A phenylalanine on a strand, with methionine, cysteine and alanine side chains nearby, marks this site on the target, a Sphingobacterium lipoprotein. All structures and binding outcomes here are computed predictions, not measurements.

Target sequence: MVILFIACSKSEPKSYEYWNNLVSEKYEEINALVQSVPCTDIEAFEIIKRNGYYPVHFSVRKQFDRLQVELEQLQQERNIASSREGMLSDIGPRIPNHPLRKVCDSGKAKLIYVKDLSMEEIDSELPVRYKEIKAFYKDVRCTDASQWTGHYIFSDCKMEAIAVHKTDRHEEMLERIDIYNLMKMRKAASENLNCNKTSSNSVFSIKPVECRDEKPVVIEK

Starting minibinder, 67 residues: VTDEEVEELYREVERLMREKRRERGEDDDDDDDDDDENGYQLLRKVLKQVNPPYAYLILLNYRANYL

The two are predicted to dock like this:
């Protein structure tokens, strides 16, 4: 009687390095797919937030989604290997950076960020963006104060408190605030802005939001 | 506001940003690039260019908004 041996089923777990290399290759594959479609009509591209921001043409959206699932599976395997090897995360500090818009640039879809703006563009856009932030919730009734929180924007050597709803377009509003603050920082650097002791009163202790006449009001000291 | 006060707040903000990213489950795939798309690199540049009172204000803003 011949004994059949199956010897290839017992292998060592793959290393963190093995999985990390596959993750890197998958990112390259996703980027290549996104860049493979010429940009002649920017409205045919959608900005997708999934393991980064990508301008994705509708014709490759299904393939893009499949590659993203494959990436996430590889990332899960990498996380398992990281834990097995006792690795500590070397995550750095990061300020969220959101695309402002999509454009066709030299026949390719490109996302525009605050770093890509000229100072002339910043100067022209800041007043418009400020008005949009102030009006963002103009049609939203404040009836439950606990649904609101305060956030700050820069205002010439001080901070201005802005009411933000915790669920109604919360992430969109935070993105608008983040973009505005990054633009203000670029302007401050360009002008070498010096604040002359705007001091402790510019350090706001954000208090709860109150509803006054059905409008959210950030309470300040 | 002194340079020492700014440095102390900077280290606090940096630590809290790292902690916030861990809470969100972010990874380090995009870290360590001198990529201008990383708003933290812009923050570091600005802090070197403005005077201490404004640097302190910037750091307080990010502490309040992210932490």
């Amino acid at each position: 009687m011949v004994i059949l041996f199956i010897a290839c089923s017992k292998s060592e777990p793959k290393s963190y390095e093995y999985w990390n290399n596959l993750v890197s290759e998958k990112y390259e594959e996703i980027n290549a797919l996104v860049q493979s479609v010429p940009c002649t009509d920017i409205e045919a591209f959608e900005i997708i937030k999934r393991n980064g921001y990508y301008p994705v043409h509708f014709s490759v959206r299904k393939q893009f989604d499949r590659l993203q699932v494959e990436l996430e599976q590889l990332q899960q395997e990498r996380n398992i290997a990281s834990s097995r090897e006792g690795m500590l995360s070397d995550i750095g500090p990061r300020i969220p950076n959101h695309p402002l818009r999509k454009v066709c640039d030299s026949g390719k879809a490109k996302l525009i960020y605050v770093k890509d703006l000229s100072m002339e563009e910043i100067d022209s856009e800041l007043p418009v963006r400020y008005k949009e932030i102030k009006a963002f919730y103009k049609d939203v009734r404040c009836t439950d104060a606990s649904q609101w929180t305060g956030h700050y924007i820069f205002s010439d050597c001080k901070m201005e408190a802005i009411a933000v709803h915790k669920t109604d377009r919360h992430e969109e509003m935070l993105e608008r605030i983040d973009i505005y603050n990054l633009m203000k920082m670029r302007k401050a650097a360009s002008e070498n802005l010096n604040c002359n002791k705007t001091s402790s009163n510019s350090v706001f202790s954000i208090k709860p939001v109150e509803c006054r006449d059905e409008k959210p009001v950030v309470i300040e000291k | 506001v002194t340079d020492e006060e700014v440095e102390e707040l900077y280290r606090e903000v940096e630590r809290l940003m790292r902690e916030k990213r861990r809470e969100r489950g972010e990874d380090d795939d995009d870290d360590d690039d001198d990529d201008d798309e990383n708003g933290y690199q812009l923050l570091r540049k600005v802090l070197k260019q403005v005077n201490p009172p404004y640097a302190y204000l910037i750091l307080l803003n990010y502490r309040a908004n992210y932490l």

Each step makes replacements in the incumbent, the best design so far. Replaced residues always belong to the binder, and the residues they touch belong to the target.

## Step 1: Y40V/N65H

Binder Tyr40, on the strand, rests against target Pro93 and Arg94, while Asn65 in helix 3 hydrogen-bonds to the Tyr152 backbone. Does Y40V/N65H improve predicted binding?

Result: No, it makes predicted binding worse. Val40 keeps the same partners, but His65 loses the backbone bond, and binder Tyr66 loses its bond to Asp178. These polar losses are the likelier cause.

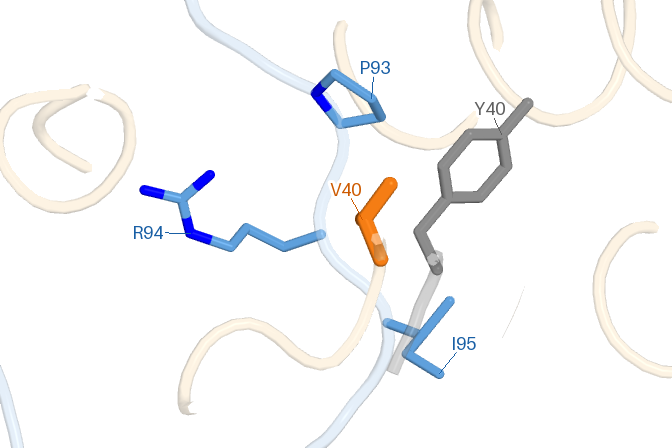
Y40V beside target Pro93, Arg94 and Ile95, with the old side chain gray, the new one orange and target residues blue. These views use one predicted model apiece and draw its polar contacts as dashes; the text follows the consensus of the predictions, so the two can differ.

## Step 2: E14L/D29E/Y54W/Y62L

Binder Glu14 in helix 1 touches Pro93, and loop residue Asp29 pairs with Arg78. In helix 3, Tyr54 meets Cys157, Ala188, Leu193 and Cys195, and Tyr62 meets Ile95 and Met185. Would one anticipate weaker predicted binding from this variant?

Result: No, comparable binding is predicted, and the incumbent stays. Trp54 trades Cys157 for Phe154, Glu29 loses the salt bridge, and Leu62 keeps only Ile95. Gains and losses may cancel.

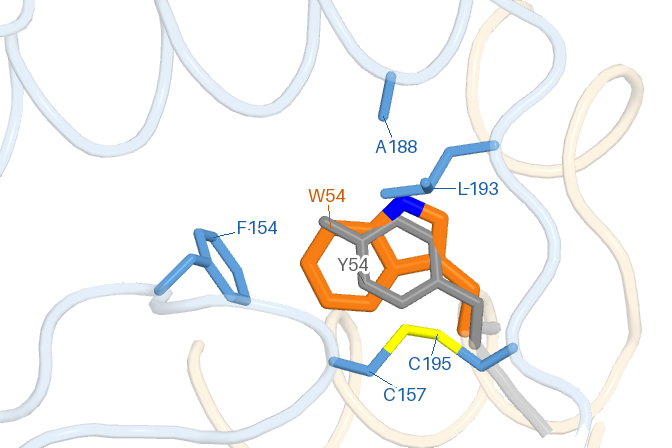
Y54W among target Phe154, Cys157, Ala188, Leu193 and Cys195.

## Step 3: D33G/E37Q/Y40L/P53G

In the binder's acidic loop, Asp33 has no lasting partner and Glu37 touches Asn97, Tyr113 and Lys115. Tyr40 lies against Pro93 and Arg94, and Pro53 in helix 3 against Cys195. How do these replacements look for binding?

Result: Very promising: predicted binding improves greatly, and this becomes the incumbent. The binder shifts, Gln37 lets go, and Leu40 meets Asp90, Gly92 and Arg94. Binder Gly39 gains a backbone bond with Ile95, and Arg44 a salt bridge with Asp90. A more flexible, less acidic loop may help the strand settle, though no replacement can be credited alone.

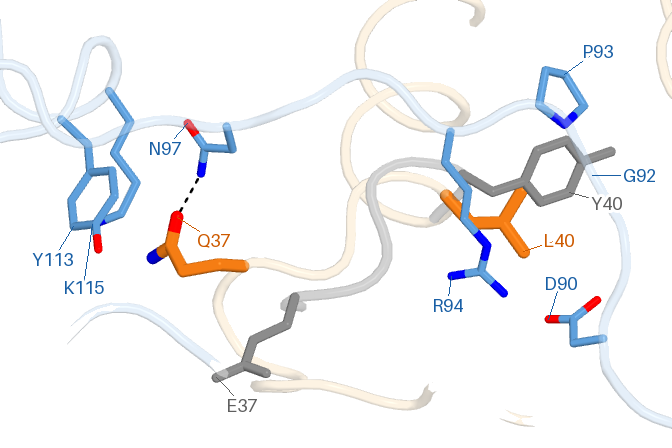
Y40L and E37Q near target Asp90, Arg94, Asn97 and Lys115, with the old binder laid onto the new pose.

## Step 4: D29L/V50I/Y62L/N65S

Binder Asp29 now has no steady partner, and loop residue Val50 touches Ala189. Tyr62 and Asn65 hydrogen-bond to the backbones of Arg94 and Tyr152, respectively. Is predicted binding enhanced by this variant?

Result: No, it is greatly diminished, and the binder cannot be placed reliably. Leucine lacks tyrosine's hydroxyl and serine is shorter than asparagine, so both bonds may be lost.

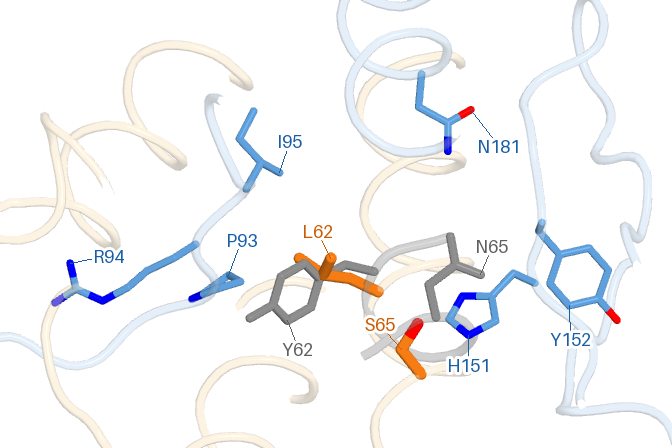
Y62L and N65S near target Arg94 and Tyr152, with the variant laid onto the earlier pose.

## Step 5: N51P/Y54F

Binder Asn51, in the loop before helix 3, touches Asn194. Tyr54 sits among Phe154, Met185, Ala188, Leu193 and Cys195. Does N51P/Y54F improve predicted binding?

Result: Yes, and both replacements are carried forward. Phe54 keeps the same neighbors, while Pro51 spans Asn192 to Asn194. As the pose shifts, binder Asp35 pairs with Arg94 and Gln37 bonds to the backbone of target Tyr53. Removing a hydroxyl may suit this nonpolar pocket, and proline may steady the loop.

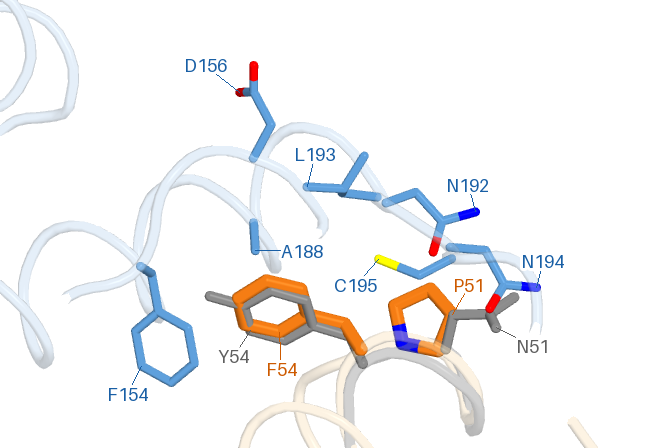
Y54F and N51P against target Phe154, Ala188, Leu193 and Asn194.

## Step 6: Q37N/F54Q/Y56F/L57F

Binder Gln37 bonds through its backbone to target Gly52 and Tyr53. In helix 3, Phe54 occupies the pocket, Tyr56 has no steady partner, and Leu57 touches Phe154, Cys157 and Met159. Would one anticipate weaker predicted binding than the incumbent's?

Result: Yes, predicted binding is much weaker, with no dependable placement. Putting polar glutamine in the nonpolar pocket is a plausible cause.

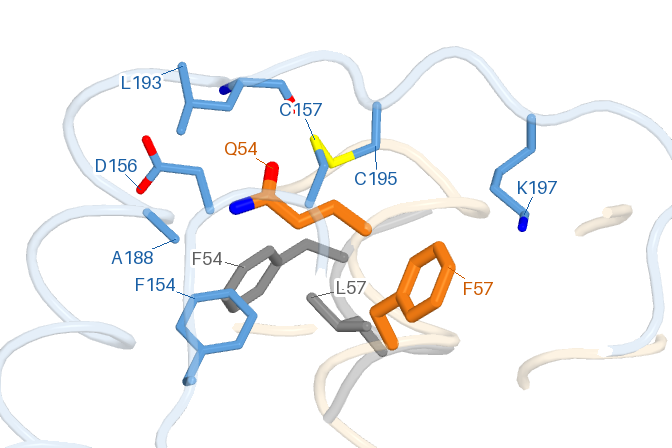
F54Q and L57F near target Phe154, Cys157, Leu193 and Cys195.

## Step 7: M17F/P51F/L57I/Y62I

Binder Met17 in helix 1 touches Gly92 and Pro93, Pro51 lies along the Leu193 loop, and Leu57 meets Phe154. Tyr62 covers Pro93 to Ile95 and bonds to the Arg94 backbone. How does this set look for binding?

Result: Poor; predicted binding deteriorates sharply, and the binder sits differently. Phe51 reaches only Ala188, and Ile62 only Pro93. Losing the loop contacts and the tyrosine's bond probably contributes.

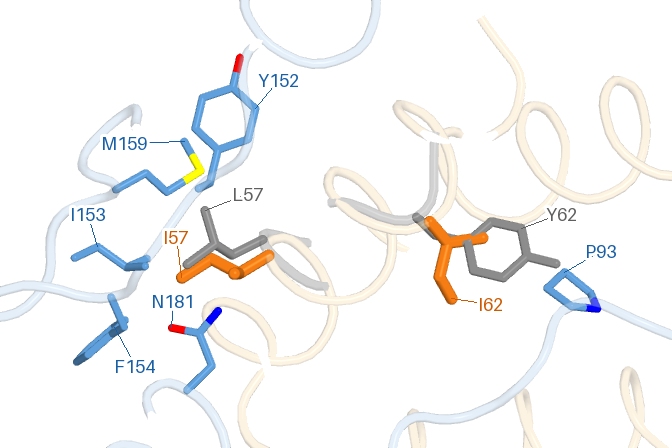
L57I and Y62I near target Pro93, Phe154 and Met159, with the old binder laid onto the new pose.

## Step 8: Y10M/N38S

Binder Tyr10 in helix 1 leans on Pro93, and loop residue Asn38 bonds to the backbone of target Gly52. Is modelled binding enhanced by Y10M/N38S?

Result: No, it is greatly diminished. Met10 makes no lasting contact, Ser38 moves to Asp90, and binder Glu5 and Val13 lose contacts as the pose shifts. The original pair may help position helix 1 and the loop.

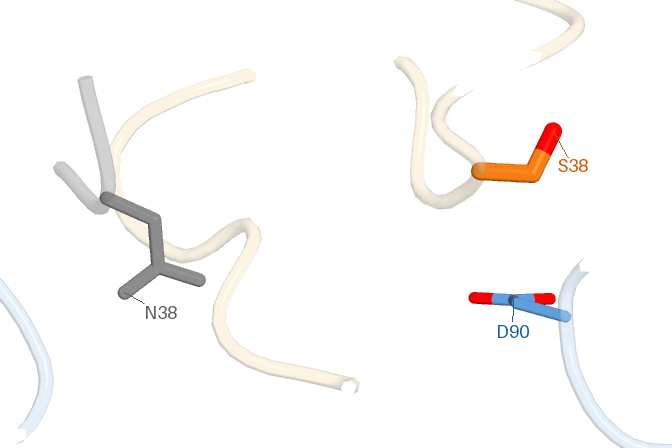
N38S beside target Asp90, with the old binder laid onto the new pose.

## Step 9: M17Y/Q37D/L40Y/P51N

Binder Met17 touches Gly92 and Pro93, Gln37 bonds to target Gly52 and Tyr53, Leu40 meets Arg94, and Pro51 follows the Leu193 loop. Do these replacements improve predicted binding?

Result: No, they are roughly neutral and are not kept. Tyr17 hydrogen-bonds to Arg94, Asp37 pairs with Lys115, and Asn51 bonds to Asn192. These gains may offset the salt bridges lost by binder Glu5 and Asp35.

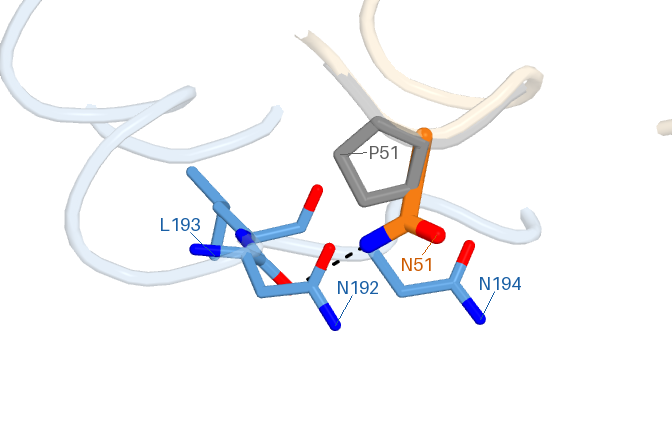
P51N beside target Asn192, Leu193 and Asn194.

## Step 10: Q41V/P52Y

On the binder's strand, Gln41 pairs backbone to backbone with Ile95 and touches Asn97. Pro52, starting helix 3, grazes Asn194. Would one anticipate weaker modelled binding from Q41V/P52Y?

Result: No, comparable binding is expected, and the incumbent stays. Val41 retains the backbone bond, and Tyr52 remains marginal. The tolerance probably reflects a bond made by the main chain and valine's ease in strands.

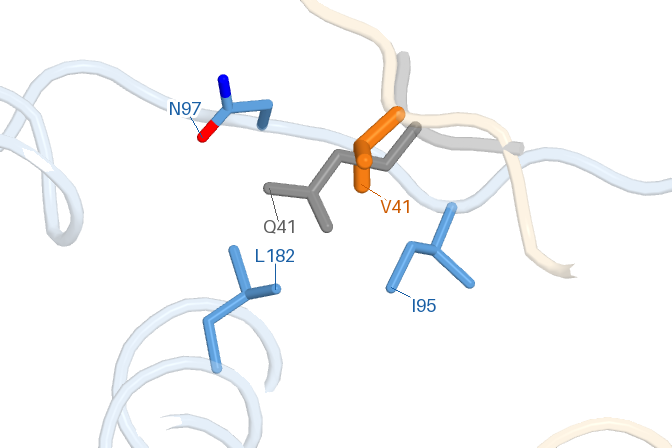
Q41V near target Ile95, Asn97 and Leu182.

## Step 11: Q49R/N65F

Binder Gln49 in helix 2 brushes Ala189. Asn65 touches His151 and bonds to the Tyr152 backbone. How does Q49R/N65F look for binding?

Result: Poor; predicted binding falls steeply, and no reliable arrangement emerges. A phenyl ring cannot replace the amide's hydrogen bond. Every replacement of Asn65 so far accompanies a setback, although none is tested alone.

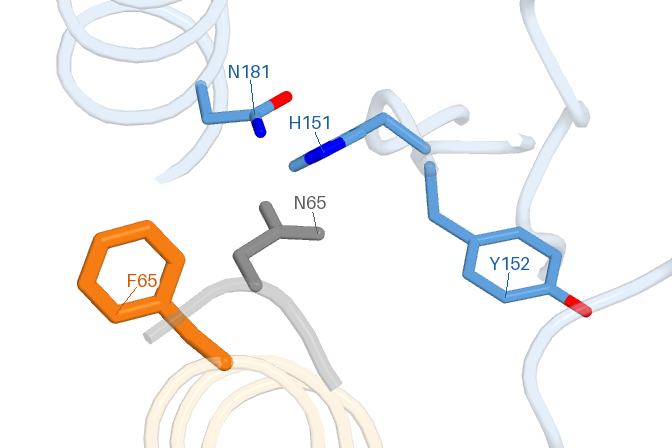
N65F near target His151, Tyr152 and Asn181.

## Step 12: L42V/Y66T

Binder Leu42, on the strand, touches Arg94. Tyr66 in helix 3 rests on Pro96 and hydrogen-bonds to Asp178. Is predicted binding enhanced by L42V/Y66T?

Result: No, it is much diminished. The binder shifts, Val42 moves to Ile95, and Thr66 has no steady partner. Threonine is probably too short to reach where tyrosine does.

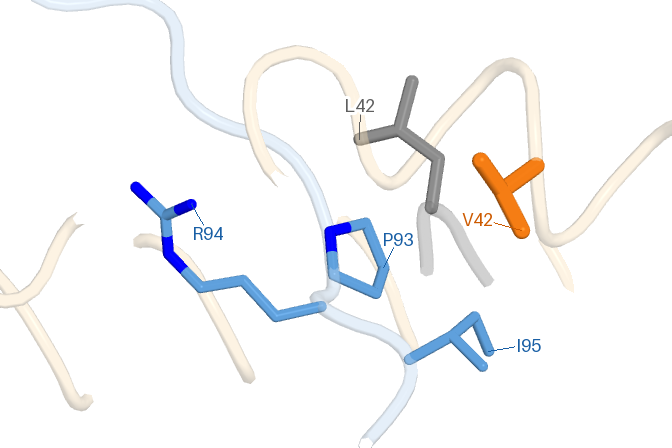
L42V beside target Pro93, Arg94 and Ile95.

## Step 13: E5D/R18K/Q37F/F54L

In binder helix 1, Glu5 pairs with Lys197 and Arg18 has no lasting contact. Gln37 bonds to target Gly52 and Tyr53, and Phe54 occupies the pocket. Does this set improve predicted binding?

Result: No, it makes it far worse. In a shifted pose, Asp5 loses the salt bridge, Phe37 loses the backbone bonds, and Leu54 touches only Ala188. Leucine may underfill the pocket, but the other losses could matter too.

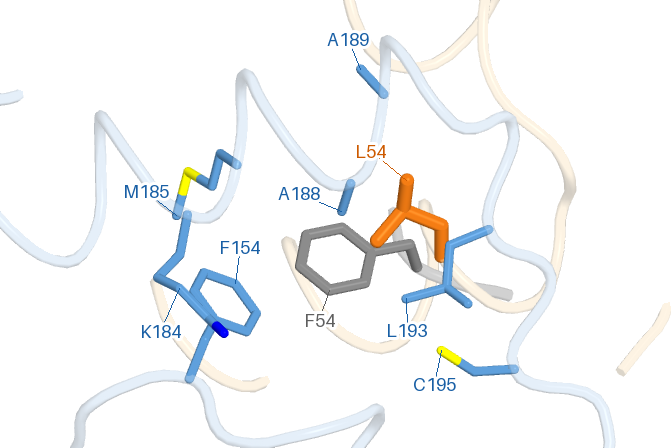
F54L among target Phe154, Met185, Ala188 and Leu193.

## Step 14: E14P/R18K

Binder Glu14 touches Pro93, while Arg18, a turn further along helix 1, has no steady partner. Would one anticipate weaker predicted binding from E14P/R18K?

Result: Yes, predicted binding is weaker. Pro14 meets Gly92 and Pro93, and Lys18 reaches Ile91, but binder Asp35 loses its salt bridge, and Gln37 and Gly39 lose backbone bonds. Proline may distort the helix and displace the following loop.

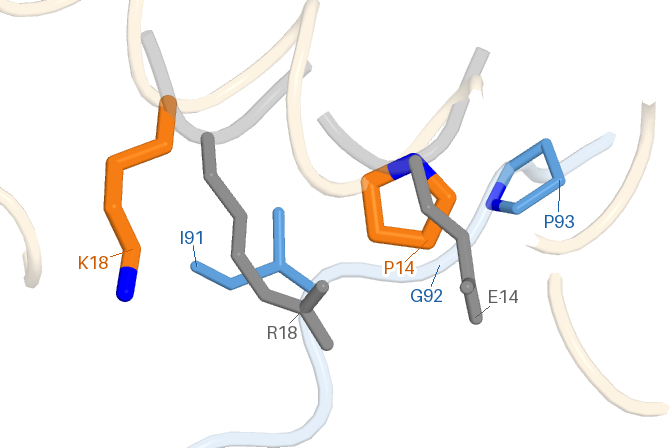
E14P and R18K beside target Ile91, Gly92 and Pro93.

## Step 15: E14Y/N38R/F54Y/L57Y

Binder Glu14 touches Pro93, Asn38 bonds to target Gly52, and Phe54 and Leu57 both meet Phe154. How do these replacements look for binding?

Result: Poor; predicted binding deteriorates greatly, leaving the pose uncertain. Earlier incumbents accommodate Tyr54, so crowding by Tyr57 or disruption by Arg38 seems a likelier explanation.

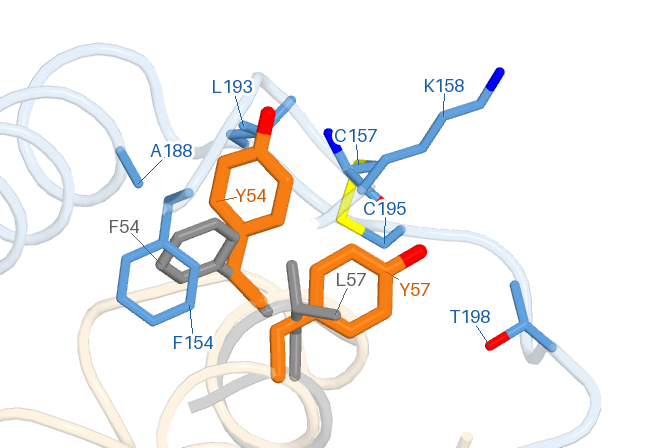
F54Y and L57Y near target Phe154, Cys157 and Leu193, with the variant laid onto the earlier pose.

## Step 16: D29G/D32E/L57E/L60D

Binder loop residues Asp29 and Asp32 only skim the target. In helix 3, Leu57 meets Phe154, Cys157 and Met159, and Leu60 meets Ser200 and Phe204. Is predicted binding enhanced by this variant?

Result: No, it is severely diminished, with no trustworthy placement. Carboxylates are costly to strip of water, which probably makes them poor substitutes for leucine on this largely nonpolar surface.

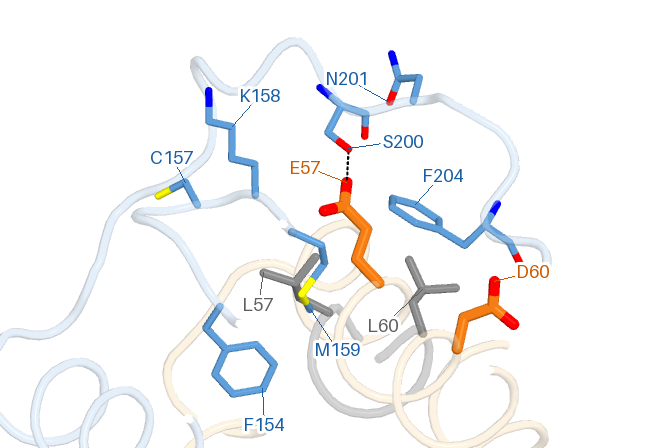
L57E and L60D near target Phe154, Met159, Ser200 and Phe204.

## Step 17: Y62W/Y66K

Binder Tyr62 hydrogen-bonds to the Arg94 backbone, and Tyr66 touches Pro96 and bonds to Asp178. Does Y62W/Y66K improve predicted binding?

Result: No, it makes it much worse. Trp62 spreads from Pro93 to Pro96 without the backbone bond, and Lys66 forms a salt bridge with Asp178. Binder Tyr10 and Glu14 leave Pro93 as the pose shifts. Added bulk and charge apparently cannot replace the tyrosines' fit.

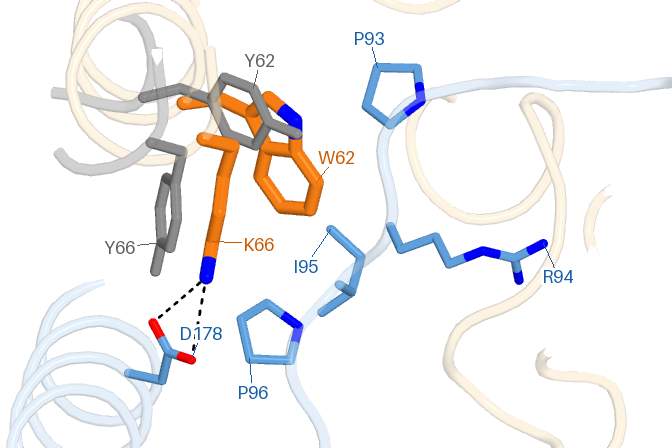
Y62W and Y66K near target Arg94, Pro96 and Asp178.

## Step 18: Q41E/I58M

Binder Gln41 pairs with the Ile95 backbone, and Ile58 in helix 3 touches Phe154 and Met185. Would one anticipate weaker computed binding from Q41E/I58M?

Result: Yes, computed binding is far weaker. Met58 keeps the same partners, but the binder shifts and Glu41 disengages. Since valine is tolerated at position 41, the added charge may be responsible, though methionine's different shape could contribute.

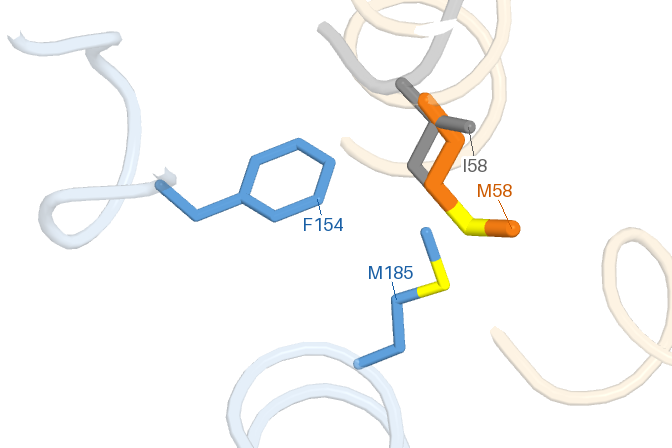
I58M against target Phe154 and Met185.

## The final design

The best design is the incumbent from step 5, carrying D33G/E37Q/Y40L/N51P/P53G/Y54F. It is predicted to bind far better than the start, with a confidently modelled interface.

Final sequence: VTDEEVEELYREVERLMREKRRERGEDDDDDDGDDDQNGLQLLRKVLKQVPPGFAYLILLNYRANYL

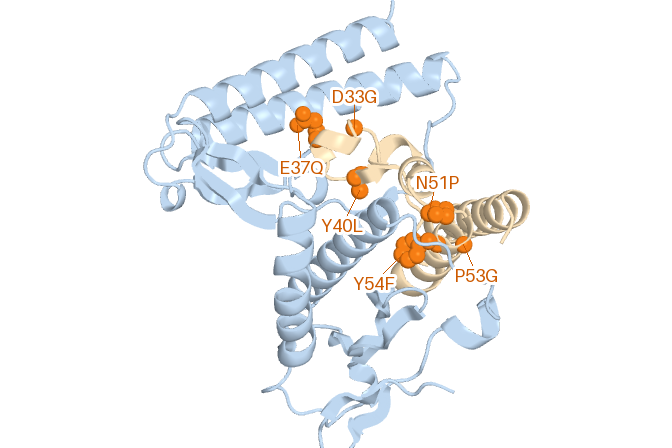
The final complex, with the target pale blue, the binder pale orange and side chains that differ from the start as orange spheres.

## What this target wants

The predictions favor a nonpolar face on binder helix 3, with Phe54, Leu57 and Ile58 around target Phe154 and Leu60 against Phe204. Further along, they favor specific hydrogen bonds: the binder's Asn61 and Asn65 amides to the Tyr152 backbone, Tyr62 to the Arg94 backbone, and Tyr66 to Asp178.

They also favor backbone pairing of binder residues 39 to 43 with target Pro93 to Asn97, with Gln37 and Asn38 holding target Gly52 and helix 1 covering Pro93. Binder positions 17, 40, 51 and 52 appear to allow some variety.

Because replacements come in groups, the cautions are inferences. The predictions disfavor smaller or strongly polar side chains at binder position 54, acids at 41, 57 and 60, proline within helix 1, and giving up the hydrogen bonds that positions 62, 65 and 66 make in the final pose.